# Redesigning a minibinder against a DUF4252 domain-containing protein

The target is a DUF4252 domain-containing protein from a Saprospiraceae bacterium.

Target sequence: MKTLILILSIFLPSFIYSQTDAIDDFYDSHRFGEDNIKIKLGNSLLTIGSWFIEEPATRALVRKSNRARILISDEKPVSRREINYLINDIKRDGYESLALVRDGLDKVEVYMREDRKYIRNLLVIVEADESFVLASLDCRLTLDDIEAALDEEL

Starting binder: NRYAKIVIFFLELLRGLLLIIYAARRDDDDDDDESSSRINKAILKVINFLDRVLNFLRGDDDDEPPPNPQVYIYFRNDDDVYEIPVPYPQ

Co-folded model of the target and the binder:
């Protein structure tokens, strides 16, 4: 009995001090309802997926990535307030706006966090009328890695 | 422009992933499920929008400016910012 209580006491502080990712909080939000597509690819699935990539630089790029997340929703009223809240949260984490493209009501926003020469995080938010897509990549990439993969796609 | 390359690459990657998801769902969609049909239409709308954005970013210039002057392109490096539409609130 006392040993179990000690074990629980050790875990409780760790749970309270656990860091949460603002993108995970948004991704796991209950406001998206049941009819959406949520895909999360961890390091294991990214490594397996890379085995089917023939292009060497693209394969290496995927192997330097450790998590990909995508959310697809047709619940149009993801409010601009909620999106702005997410954006403000990630900016506190060091993300910076990389690109914004708007065509009428259609919008794509790209955010990136760098650590020295490494791209560590990318977030893409797409709003197309009634449609919402969020895509996130966690990685350790240099610009050379991206340029090599781009040359293969040409 | 290095940031443009980063944006192009990841938008192409996202578009490709959405195409794979759309194709997989279309192959399995033999019923009249309205919910499934709505999300498939959403995917296609996003793919079409990303196609327009990528064509613009790659400089696939057919001398046709966007018909809507509200198209902005903003990169982190201000030297690489291209002013495409004239802002209306001047």
């Amino acid at each position: 009995m006392k040993t179990l209580i000690l074990i629980l006491s050790i875990f409780l502080p760790s749970f309270i001090y656990s860091q949460t990712d603002a993108i995970d909080d948004f991704y796991d939000s209950h406001r998206f309802g049941e009819d959406n597509i949520k895909i999360k690819l961890g390091n294991s699935l990214l490594t397996i997926g890379s085995w089917f990539i023939e292009e060497p630089a693209t394969r290496a790029l995927v192997r330097k990535s450790n998590r990909a997340r995508i959310l697809i929703s047709d619940e149009k009223p993801v409010s601009r307030r909620e999106i702005n809240y997410l954006i403000n949260d990630i900016k506190r984490d060091g993300y910076e706006s990389l690109a914004l493209v708007r065509d009428g009501l259609d919008k794509v926003e790209v955010y990136m966090r760098e650590d020295r020469k490494y791209i560590r995080n990318l977030l893409v938010i797409v709003e197309a009328d009634e449609s919402f897509v969020l895509a996130s990549l966690d990685c350790r990439l240099t610009l050379d890695d991206i340029e090599a993969a781009l040359d293969e796609e040409l | 422009n290095r940031y443009a390359k980063i944006v192009i690459f990841f938008l192409e990657l996202l578009r490709g992933l959405l195409l794979i998801i759309y194709a997989a769902r279309r192959d399995d969609d033999d019923d009249d499920d309205e919910s499934s049909s709505r999300i498939n239409k959403a995917i296609l709308k996003v793919i079409n929008f990303l196609d327009r954005v990528l064509n613009f970013l790659r400089g696939d210039d057919d001398d046709e400016p966007p018909p809507n002057p509200q198209v902005y392109i903003y990169f982190r490096n201000d030297d690489d910012v291209y002013e495409i539409p004239v802002p209306y609130p001047q």

All structures and outcomes here are model predictions, not experimental results.

## Round 1: K5A, I21Y, R38W

K5A, I21Y and R38W together underperformed the starting design in silico. Ala5 and Trp38 gave up salt bridges to the target's Glu147 and Asp74. Tyr21, in the binder's first helix, shifted from target Ile39 to Ile37, and neighboring binder residues lost hydrophobic contacts. Any of these losses could have mattered.

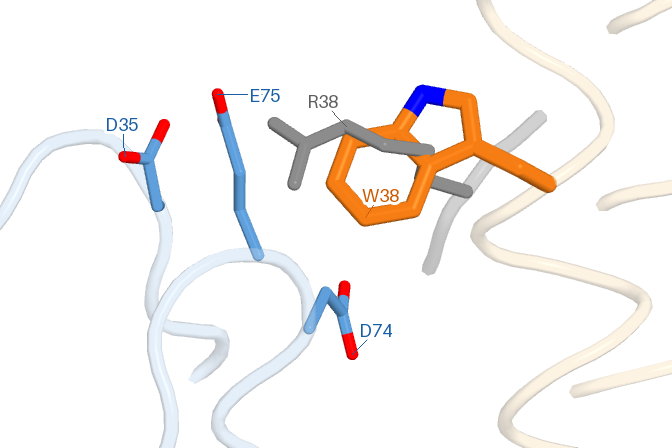
R38W near target Asp74 and Glu75, with the old side chain gray, the new one orange and target residues blue. Dashes in these pictures mark polar contacts in a single prediction; the text follows the consensus of the predictions, so the two can differ.

## Round 2: Y3M, I73V

Y3M with I73V left predicted binding about the same, and neither was kept. Met3 held the target's Leu98 but lost Met112, while Val73, on a binder strand, still met target Val101.

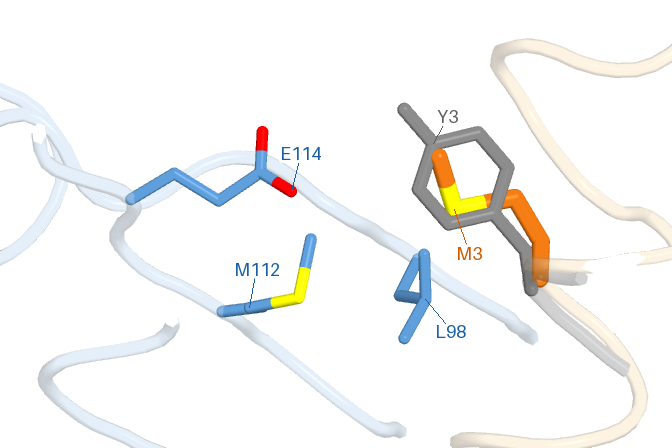
Y3M beside target Leu98, Met112 and Glu114.

## Round 3: F9Y, L14K

F9Y and L14K were predicted to diminish binding sharply. The variant could not be placed reliably, so only the old contacts offered clues. Phe9 had lain against the target's Leu61, Ile146, Ala149 and Leu150, and Leu14 against its Val124, Val133 and Ala135. Burying a hydroxyl or, especially, a charge there was probably costly.

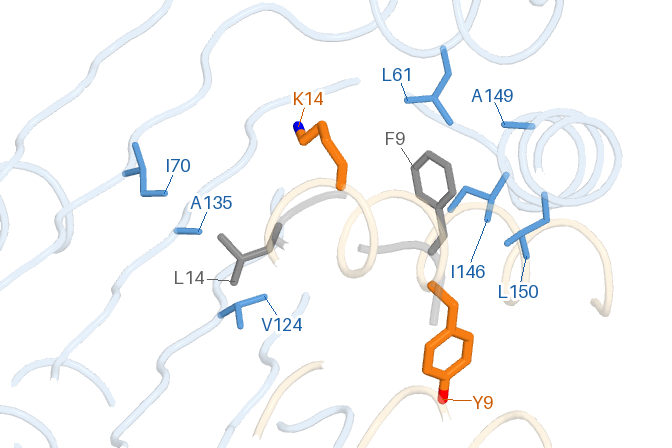
L14K and F9Y laid onto the earlier pose, near target Leu61, Val124, Ala135 and Ile146.

## Round 4: V46I, V71M

With V46I and V71M, in silico performance was essentially unchanged. Ile46, in the second helix, added the target's Ala128 and Ser131 to its Val126 and Val133 contacts, and Met71, in a loop, reached target Val101. The extra contact brought no evident gain, and the starting design stayed.

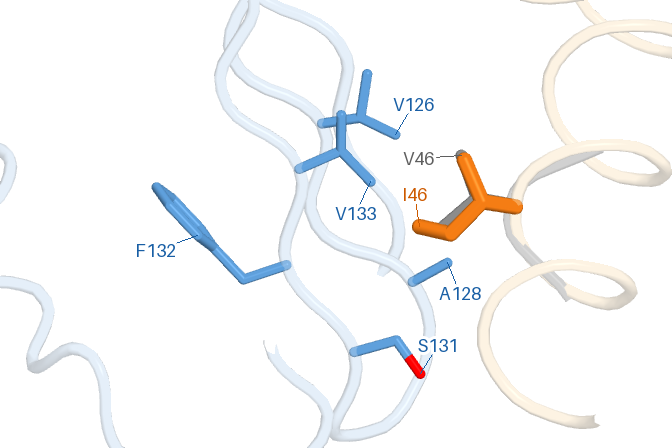
V46I among target Val126, Ala128, Ser131 and Val133.

## Round 5: A42W, Q70F, I73K

A42W, Q70F and I73K made little predicted difference and were dropped. Trp42 spread from the target's Asp74 and Ser131 onto Asp35 and Ser73, while the binder's Arg38 lost its salt bridge. Phe70 remained peripheral, and Lys73 let go of target Val101. Gains and losses may have canceled.

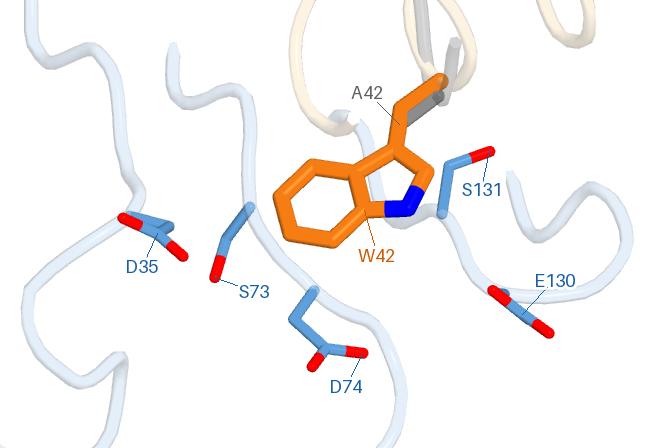
A42W near target Asp35, Ser73, Asp74 and Ser131.

## Round 6: L14R, L17M, A42S

The variant carrying L14R, L17M and A42S underperformed badly in silico. Its position on the target was uncertain. Leu17's contact with target Ile70 may have suffered, but the likelier culprit was binder position 14, again given a charge where leucine had faced a hydrophobic sheet.

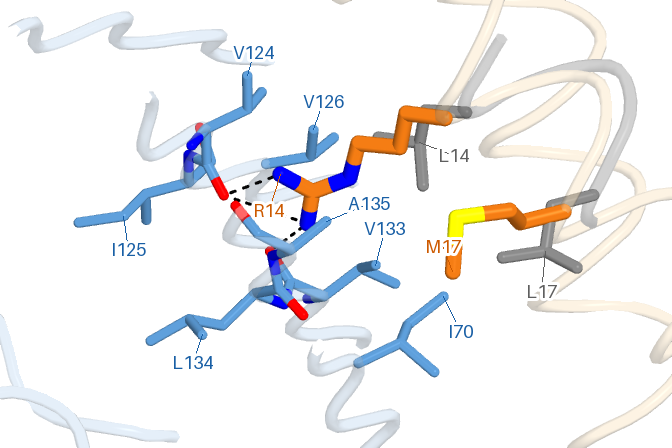
L14R and L17M with target Ile70, Val124, Val133 and Ala135.

## Round 7: I39M, V46A

I39M and V46A were predicted to boost binding, and this became the best design so far. Met39 kept the target's Asn36, Ile37 and Ile72 and extended to Ser73 and Asp74, whereas Ala46 only grazed the target. A longer, flexible side chain at 39 plausibly fitted better, perhaps helped by less bulk at 46, but the swaps were not tested separately.

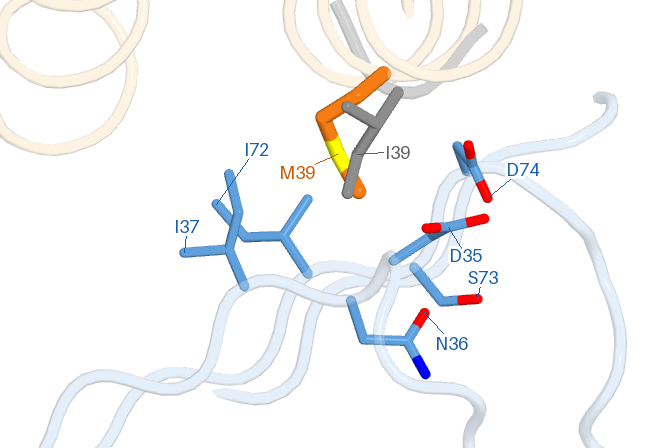
I39M alongside target Asn36, Ile37, Ile72, Ser73 and Asp74.

## Round 8: I6W, A42N, R52H

Adding I6W, A42N and R52H diminished predicted binding. Trp6 lost the target's Leu98 and Met112, suggesting a poor fit for the ring in isoleucine's pocket. His52 gave up salt bridges to target Asp103 and Asp106. Asn42 traded a hydrogen bond with target Ser131 for one to the Asp74 backbone.

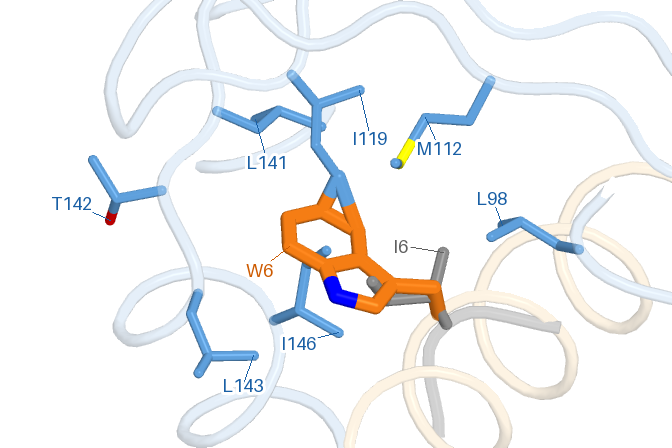
I6W among target Leu98, Met112, Ile119, Leu143 and Ile146.

## Round 9: F9M, G16R, F49L

F9M, G16R and F49L together outperformed the best design so far in silico and were carried forward. Gly16 had made no lasting contact, but Arg16 hydrogen-bonded to the target's Glu153 backbone and lay against its terminal Leu154. Met9 also reached Leu154, keeping Leu61 and Ile146. Leu49 exchanged target Lys107 and Val126 for Ala128. Engaging the target's tail may have helped, though no swap was isolated.

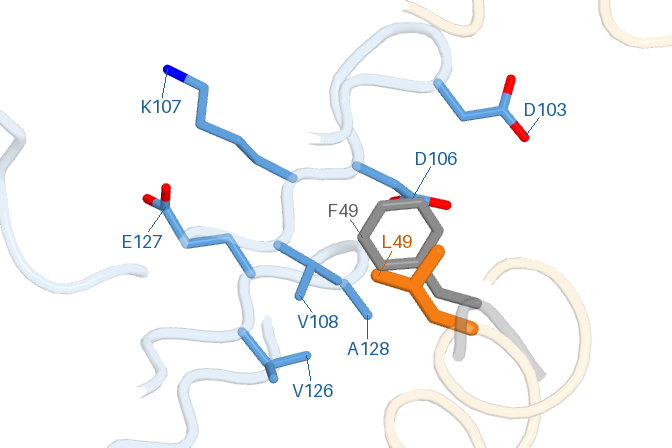
F49L near target Asp106, Val108, Val126 and Ala128.

## Round 10: F10Y, L11I, L14N

Predicted binding held steady with F10Y, L11I and L14N, which were not adopted. Tyr10 added hydrogen bonds to the target backbone from Ala135 to Leu137, Ile11 moved from target Val108 and Val124 to Val110, and Asn14 made only glancing contact. Binder position 14 thus tolerated a small neutral polar residue, possibly with compensation from Tyr10.

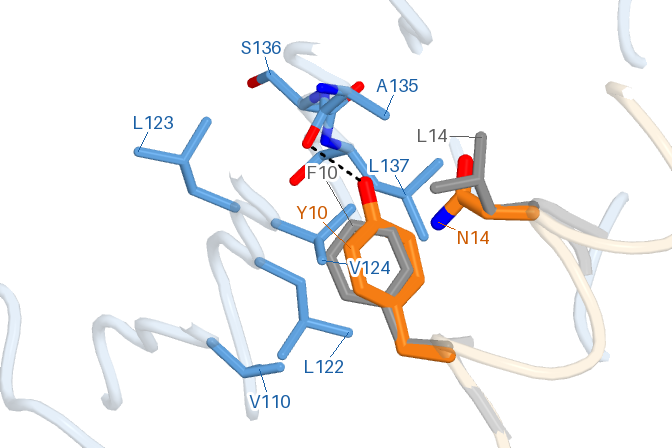
F10Y and L14N against target Leu122, Val124, Ala135, Ser136 and Leu137.

## Round 11: Q70P, V71M, F75V

Q70P, V71M and F75V performed on a par with the best design so far in silico and were set aside. Pro70 lost an already marginal contact, Met71 again reached target Val101, and Val75 loosened its hold on target Ala99. The binder's Arg76 gained a backbone hydrogen bond to target Leu98, perhaps offsetting that.

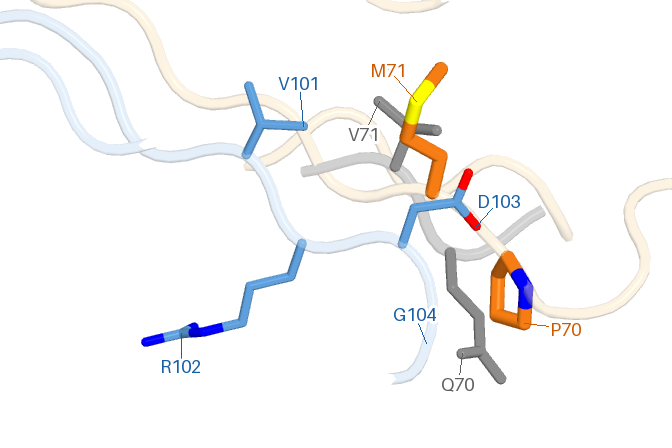
V71M and Q70P beside target Val101, Arg102, Asp103 and Gly104.

## Round 12: I8A, E12D, I43L

The combination of I8A, E12D and I43L underperformed in silico. Ala8 and Leu43 preserved the old contacts with target Leu150 and Ile72. Glu12, however, had rested on target Leu154, whereas the shorter Asp12 sat near the like-charged Glu153, and the binder's Met9 and Leu13 also lost Leu154. These changes probably outweighed Arg16's new salt bridges to target Glu55 and Glu153.

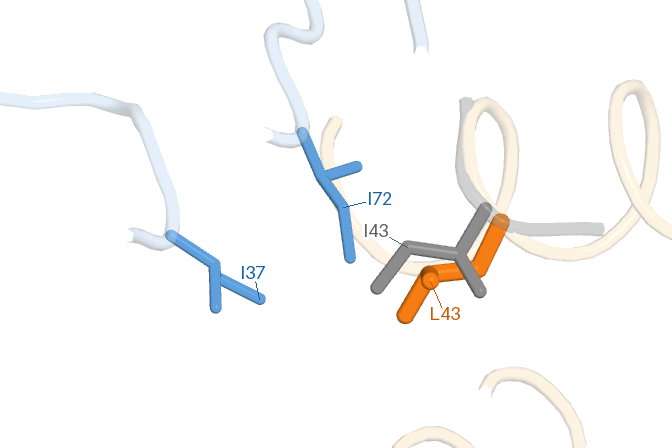
I43L next to target Ile37 and Ile72.

## Round 13: L13Y, I21L, A42G

Binding was predicted to diminish with L13Y, I21L and A42G. Tyr13 hydrogen-bonded to the target's Thr58 and Glu153, but it and binder residues Met9, Glu12 and Arg16 all lost Leu154, a plausible cause. Leu21 slid from target Ile39 to Ile37, and Gly42, a poor helix former, lost alanine's packing against target Asp74 and Ser131.

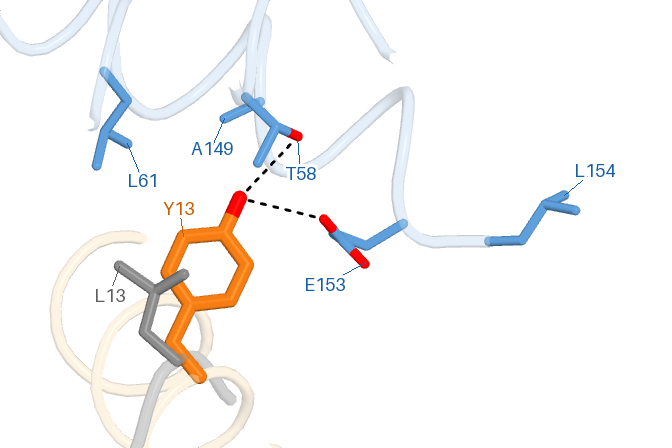
L13Y near target Thr58, Leu61, Glu153 and Leu154.

## Round 14: K5Q, K45H, I73V

K5Q, K45H and I73V had no appreciable effect in silico and were not retained. Gln5 lost the salt bridge to target Glu147 but kept Leu150. His45 replaced a salt bridge to target Asp129 with a hydrogen bond to its backbone, and Val73 still touched target Val101. Neither ion pair appeared essential.

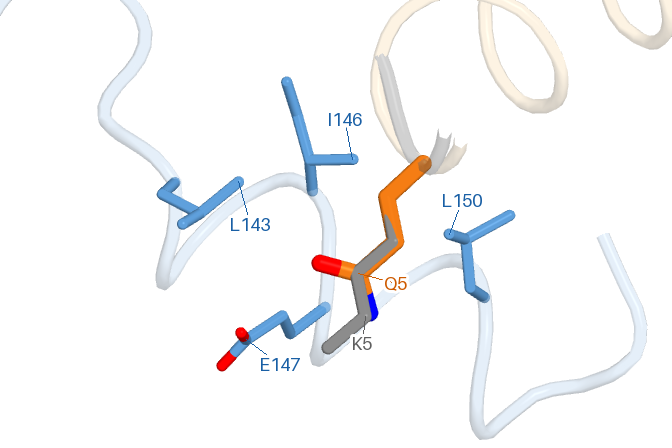
K5Q beside target Glu147 and Leu150.

## Round 15: M9I, M39R

M9I and M39R were predicted to diminish binding. Branched Ile9 lost the target's Leu61 and Leu154, and the binder's Glu12 and Leu13 came off Leu154 too. Arg39 hydrogen-bonded to target Asp35 and Asp74 but abandoned Ile72. Polar contacts apparently did not repay the lost hydrophobic ones.

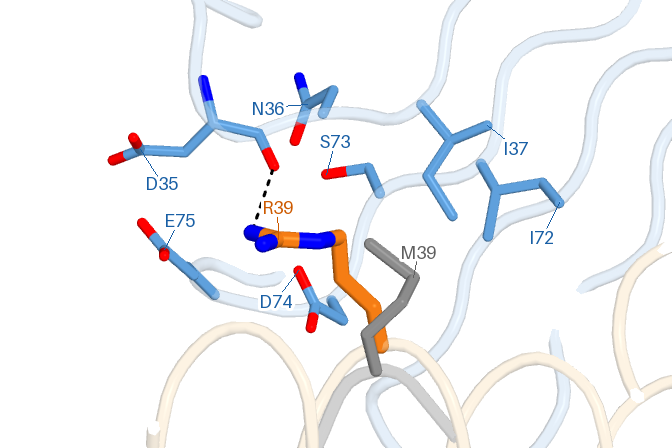
M39R among target Asp35, Ile37, Ile72 and Asp74.

## The final design

The overall best came from round 9 and carried F9M, G16R, I39M, V46A and F49L. It far outperformed the starting design in silico, with a confidently modelled interface.

Final binder: NRYAKIVIMFLELLRRLLLIIYAARRDDDDDDDESSSRMNKAILKAINLLDRVLNFLRGDDDDEPPPNPQVYIYFRNDDDVYEIPVPYPQ

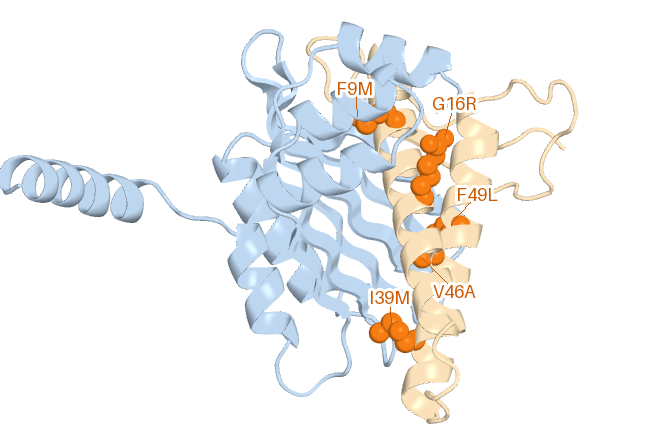
The final complex, with the target pale blue, the binder pale orange and side chains changed from the start as orange spheres.

## What this target wants

The predictions favor a hydrophobic first helix, with binder Ile6, Val7, Phe10, Leu11 and Leu14 covering the target's sheet around Leu98, Leu122, Val124 and Ala135. Binder Met9, Glu12, Leu13 and Arg16 gather around target Leu154, and variants that lost several of those contacts underperformed.

In the second helix, they favor flexible, nonpolar Met39 over target Ile37 and Ile72, alongside small Ala46 and aliphatic Leu49. Binder Arg52 pairs with target Asp103 and Asp106, and a binder strand hydrogen-bonds to the target's Leu100 and Arg102. Binder positions 70, 71 and 73 seem permissive.

The clearest thing to avoid is a positive charge at binder position 14. Tryptophan at 6, aspartate at 12, tyrosine at 13 and arginine at 39 also look unfavorable, although each was tested only alongside other swaps.